Fitting a helical minibinder to a DUF433 protein

How can a small helical protein hold a surface that mixes greasy methionines and prolines with acidic side chains and exposed backbone? Covering the nonpolar parts is favorable, but polar groups buried along the way need partners. The target here is a DUF433 domain-containing protein from Acidimicrobiales.

Target: MERITIDPKVMGGVPCLRGLRIPVATVVNMIAGGMTPEQVVDELPPLELDDVRAALRYAADAVADREIPLQPAG

Starting binder: SVSERFARRVRAALLFARDNRDIHRAAGEPVPEGVLRLLRRAELYHANLPELIGRLSDAEMERSIADFRRAPSELARSQ

Structure prediction before any mutation:
Amino acid sequence: MERITIDPKVMGGVPCLRGLRIPVATVVNMIAGGMTPEQVVDELPPLELDDVRAALRYAADAVADREIPLQPAG
Amino acid sequence: SVSERFARRVRAALLFARDNRDIHRAAGEPVPEGVLRLLRRAELYHANLPELIGRLSDAEMERSIADFRRAPSELARSQ
């Protein structure tokens, strides 16, 4: 499923959902802020539930492939 | 509750608009005017959220939810 798109012409090439100007990071931040996937879709009607899942999967994969040099503040 | 959905909608709009602004700026691109309008409105509502919840009727909050939902949807689809 090609739900994550990276296009230099769209928001400077950050990962977005289906070519929409909705960054993966924004979806992740909404979830981190306490929204359910259903609420995220309700707030951003072009999204589908599978888009939220894809965004979370992409973020998890991206973190798994990177060093995270910062330690938690607490 | 309608007030919980209203608060959540305002926070969602604020987060969307801030990220959009910041990403455009990082790319060296002009920030679309629609993003700046949404950001100013979302910041105003967020800053006054307890007062607005205490003052607005459920119907007024529902209307605001719909209005805040429309702008990000339009911006997400912009060509």

All structures and outcomes come from computer prediction and may not reflect real binding. Each step changes the binder and is judged against the incumbent, the best design so far.

Q: In helix 1, Phe16 rests on target Leu44, and Ile23 on target Met11, Val14 and Pro23. Does changing phenylalanine 16 to glutamine and isoleucine 23 to leucine weaken or strengthen the predicted grip?

A: It weakens it greatly, leaving no reliable bound structure. Both changes disturb nonpolar packing, and this step cannot separate their effects.

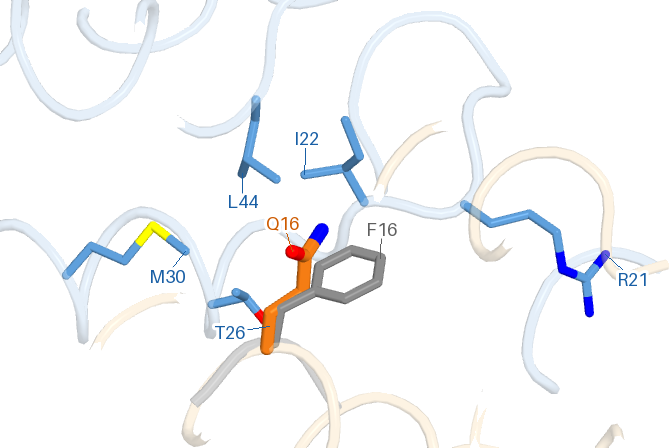
Phenylalanine 16 to glutamine, overlaid on the earlier pose near target Ile22, Met30 and Leu44, with the old side chain gray, the new orange and the target blue. These views use one predicted model apiece and draw its polar contacts as dashes; the discussion ignores those that don't recur across predictions.

Q: His24, in helix 1, touches target Met11 and hydrogen-bonds to target Arg21. How does histidine 24 to leucine alter the modelled interaction?

A: It is enhanced, and this becomes the incumbent. Leucine loses the hydrogen bond but keeps Met11, suggesting that nonpolar contact matters more here.

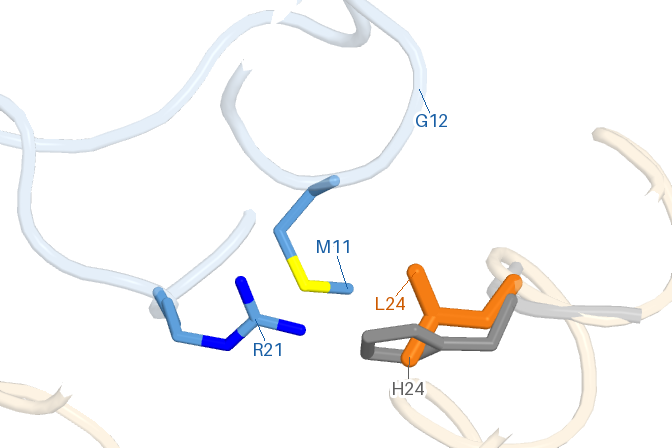
Histidine 24 to leucine, with target Met11, Gly12 and Arg21.

Q: Leu75, in helix 3, only grazes target Arg21. Would leucine 75 to glutamate be an upgrade for predicted binding?

A: No, a large downgrade, with no dependable placement. So faint a contact does not explain this; perhaps leucine supports the binder's own fold.

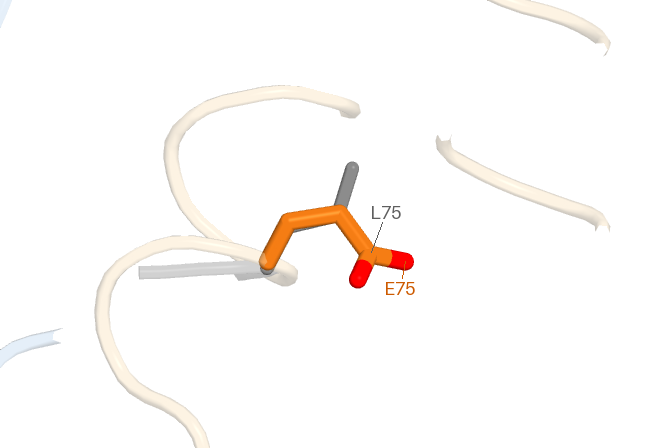
Leucine 75 to glutamate, with no target residue close enough to draw.

Q: Ile23 still sits against target Met11, Val14 and Pro23. Does isoleucine 23 to leucine alone loosen or tighten the computed grip?

A: It loosens it greatly, and no convincing complex forms. These residues are isomers, so the patch probably needs isoleucine's branching near the backbone. This change could account for the first step's result by itself.

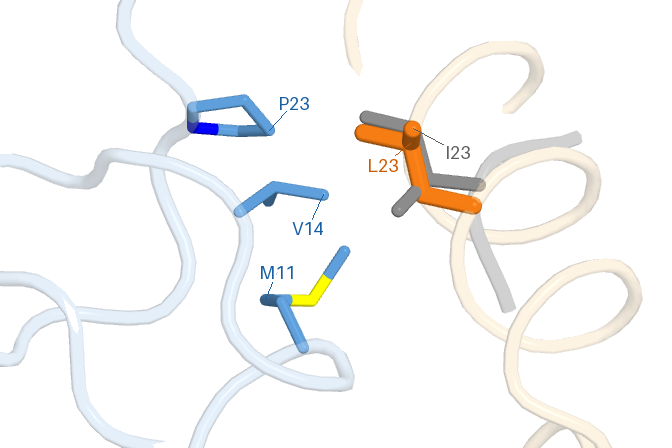
Isoleucine 23 to leucine, with target Met11, Val14 and Pro23.

Q: Ile23 covers that same patch, while Ser73 in helix 3 touches target Pro46. State how isoleucine 23 to asparagine with serine 73 to alanine alters the predicted interaction.

A: It is sharply diminished, with no trustworthy pose. An amide on a greasy patch is the likelier cause, though neither change is isolated.

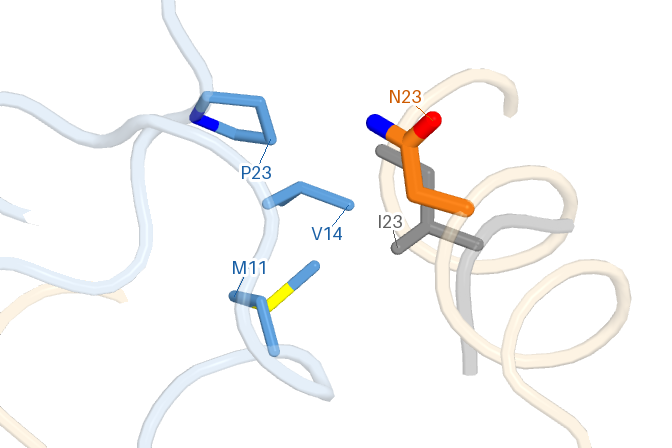
Isoleucine 23 to asparagine, with target Met11, Val14 and Pro23.

Q: Leu24 leans on target Met11. Suppose we change leucine 24 to tyrosine: is that an expected upgrade?

A: No, a steep downgrade, and the binder's placement becomes uncertain. Since leucine also beats histidine, this spot may suit an aliphatic side chain better than a ring.

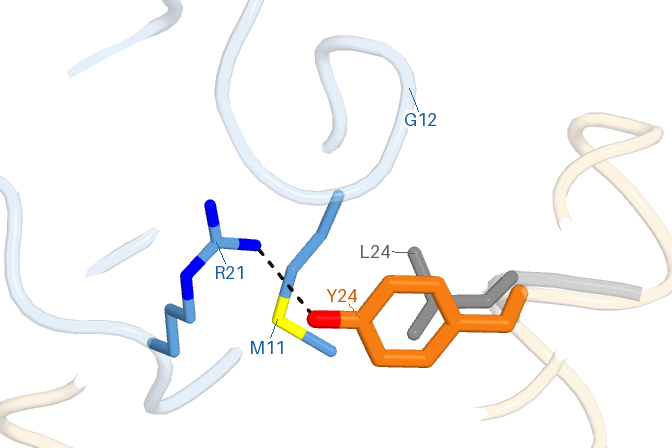
Leucine 24 to tyrosine, with target Met11, Gly12 and Arg21.

Q: Asn20, in helix 1, also contacts target Met11. Does asparagine 20 to glutamine weaken or strengthen the modelled grip?

A: It strengthens it greatly, giving a new incumbent. Gln20 keeps Met11 and hydrogen-bonds to the backbone of target Arg21, presumably because an extra methylene extends its reach. Binder Asp19 also gains a hydrogen bond to target Asn29.

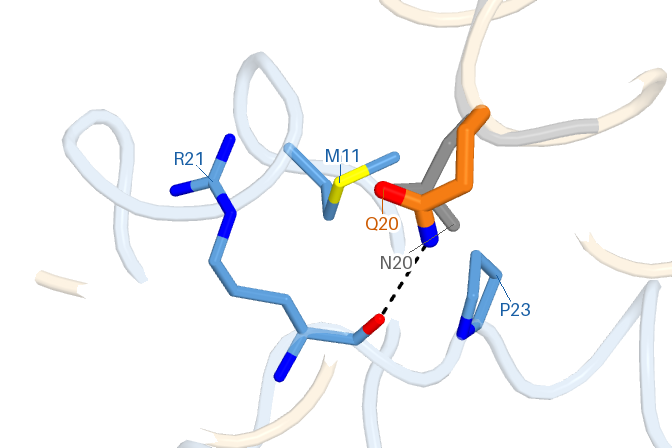
Asparagine 20 to glutamine, with target Met11, Arg21 and Pro23.

Q: Leu15, in helix 1, lies against target Asn29 and Met30. What does leucine 15 to isoleucine do to the computed interaction?

A: It enhances it, and the change is kept. Ile15 has the same partners, while binder Ala12 now meets target Met35, so the helix may seat more snugly.

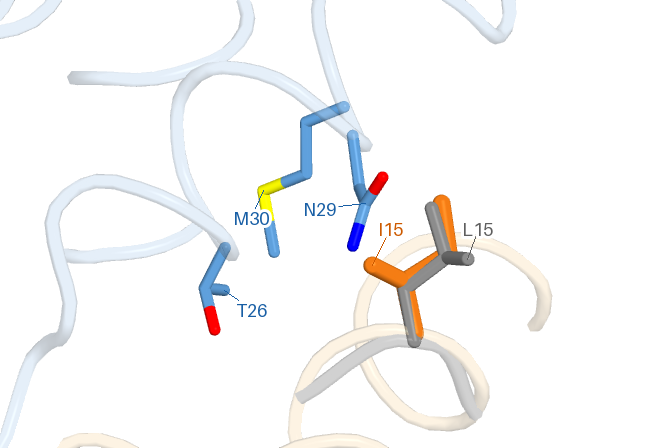
Leucine 15 to isoleucine, with target Thr26, Asn29 and Met30.

Q: Leu24 remains against target Met11. Would leucine 24 to isoleucine upgrade predicted binding?

A: No, it is more of a wash, so leucine stays. Isoleucine also reaches Met11; unlike position 23, this one seems to accept either branching pattern.

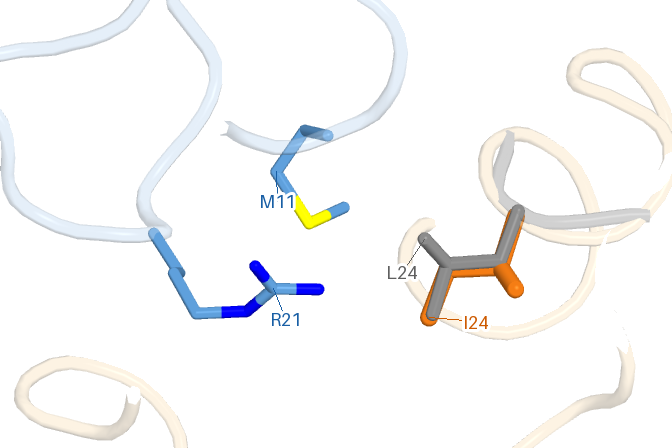
Leucine 24 to isoleucine, with target Met11 and Arg21.

Q: Asp19, in helix 1, hydrogen-bonds to target Thr26 and Asn29. Is the expected grip weaker or stronger after aspartate 19 to tyrosine?

A: Weaker. Tyrosine lies against target Ala25, Thr26 and Asn29 without those hydrogen bonds. Binder Gln20 also loses its backbone bond and Ala12 its Met35 contact, suggesting that the ring displaces the helix.

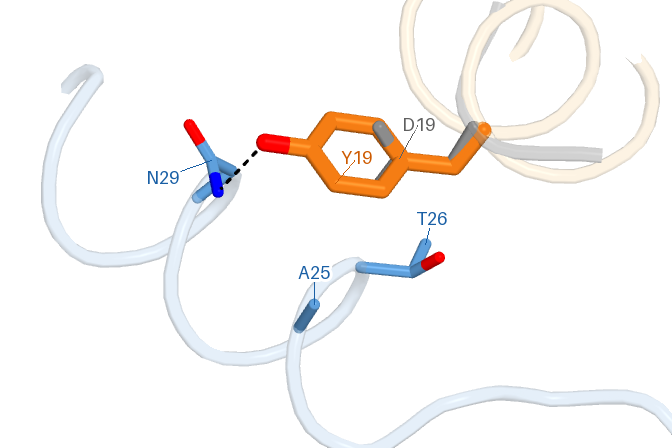
Aspartate 19 to tyrosine, with target Ala25, Thr26 and Asn29.

Q: Gln20 touches target Met11 and bonds to the backbone of target Arg21. How does glutamine 20 to leucine alter the modelled interaction?

A: It is greatly diminished, with no credible docking. Leucine's side chain cannot hydrogen-bond and asparagine's is shorter, so this position apparently needs both polarity and reach.

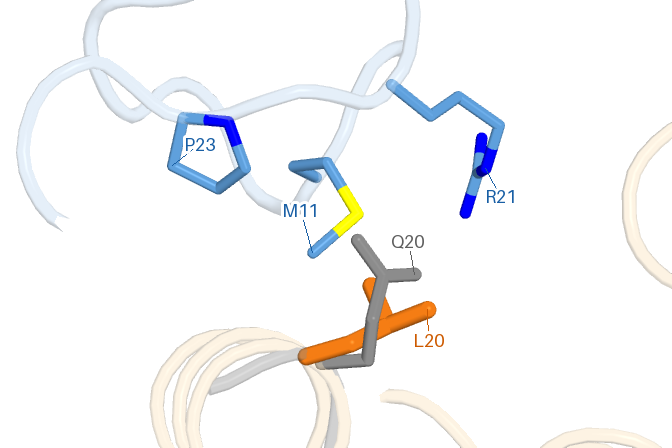
Glutamine 20 to leucine, overlaid on the earlier pose beside target Met11, Arg21 and Pro23.

Q: Arg8, in helix 1, lies along target Met35 and Gln39 and forms a salt bridge with target Glu43; Arg77, in helix 3, touches target Pro46. Would arginine 8 to serine with arginine 77 to asparagine be a predicted upgrade?

A: No, a downgrade. Ser8 only hydrogen-bonds to Glu43, and Asn77 just brushes target Leu20 and Pro46. Lost charge pairing and lost packing may both contribute.

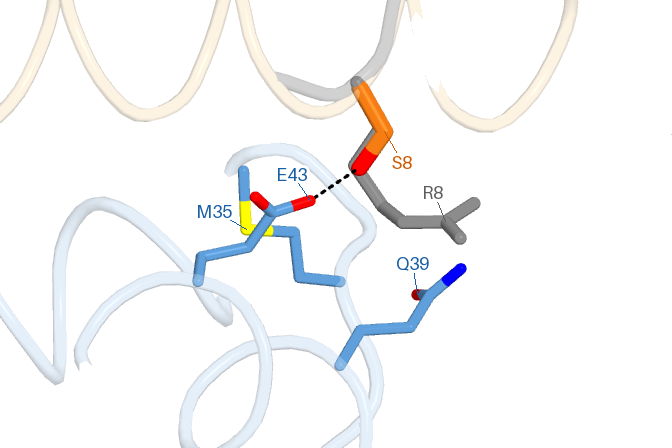
Arginine 8 to serine, with target Met35, Gln39 and Glu43.

Q: Ala12, in helix 1, sits against target Met35 and Glu43. Does alanine 12 to phenylalanine weaken or strengthen the computed grip?

A: It weakens it, although the ring adds contacts with target Met30 and Leu44. The extra bulk probably crowds a close-fitting spot.

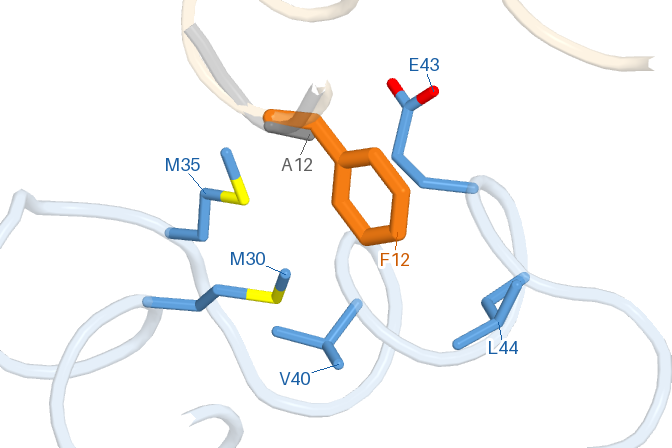
Alanine 12 to phenylalanine, with target Met30, Met35, Val40, Glu43 and Leu44.

Q: Arg37, in helix 2, has no lasting target contact, and Pro72, in helix 3, skims target Leu44. State how arginine 37 to glutamate with proline 72 to isoleucine alters the predicted interaction.

A: It is enhanced, and both changes join the incumbent. Glu37 makes no lasting contact either, while Ile72 lightly touches target Glu43, Leu44 and Pro45. Binder Arg9 gains a salt bridge to target Asp42, and Ala12 loses Met35. Removing proline may steady the helix, but neither change can be credited alone.

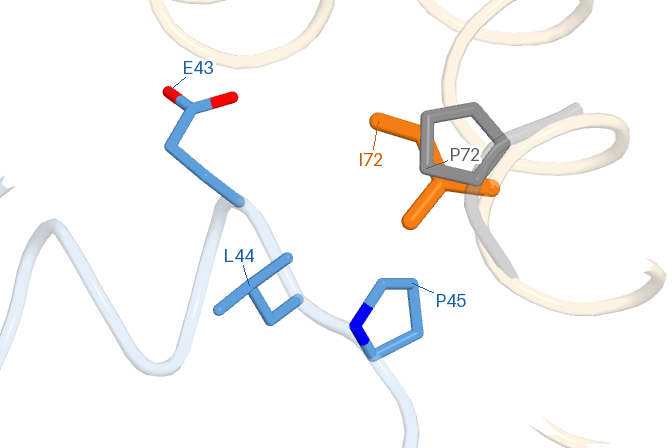
Proline 72 to isoleucine, with target Glu43, Leu44 and Pro45.

Q: Arg11, in helix 1, grazes target Gly33 and Met35. Suppose we change arginine 11 to tyrosine: does expected binding improve?

A: No, it is about even, so arginine stays. Tyrosine settles onto both residues, but binder Arg9 loses its bridge to target Asp42, perhaps cancelling the gain.

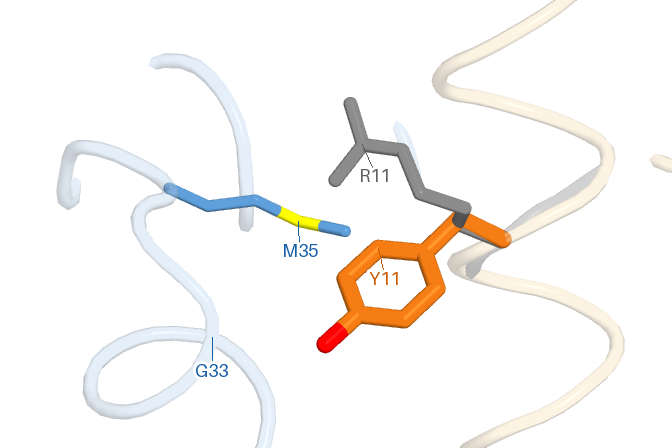
Arginine 11 to tyrosine, with target Gly33 and Met35.

Q: Glu29, in a binder loop, brushes target Pro8 and Gly12. Does glutamate 29 to alanine weaken or strengthen the modelled grip?

A: Neither, and the incumbent stands. Alanine makes no lasting contact, while binder Ile72 sits more firmly on target Leu44. This loop side chain seems to contribute little.

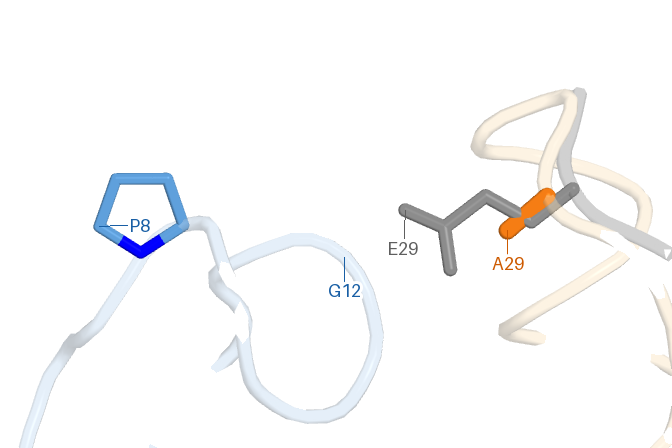
Glutamate 29 to alanine, with target Pro8 and Gly12.

The best design carries leucine 15 to isoleucine, asparagine 20 to glutamine, histidine 24 to leucine, arginine 37 to glutamate and proline 72 to isoleucine. It is predicted to bind far better than the start, with a confidently modelled interface.

Final binder: SVSERFARRVRAALIFARDQRDILRAAGEPVPEGVLELLRRAELYHANLPELIGRLSDAEMERSIADFRRAISELARSQ

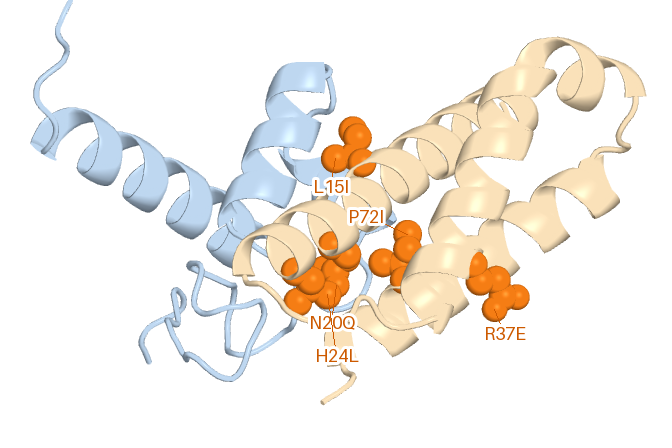
The final complex, with the target pale blue, the binder pale orange and the changed side chains as orange spheres.

For this target, the predictions favor a helix with isoleucine at 23 against target Met11, Val14 and Pro23, leucine or isoleucine at 24 on Met11, and isoleucine at 15 on Met30. They favor glutamine at 20 to reach the target's Arg21 backbone, aspartate at 19 for its Thr26 and Asn29, and a small residue at 12.

Binder Arg8 and Arg9 pair with the target's acidic Asp42 and Glu43 region, Phe16 covers its Leu44, and helix 3 lies along its Pro45 and Pro46, with binder Ala76 bonding backbone to backbone with target Arg21. None of these binder residues is changed alone, so their individual worth is uncertain. The predictions disfavor aromatic rings at binder positions 12, 19 and 24, leucine at 20 or 23, and glutamate at 75.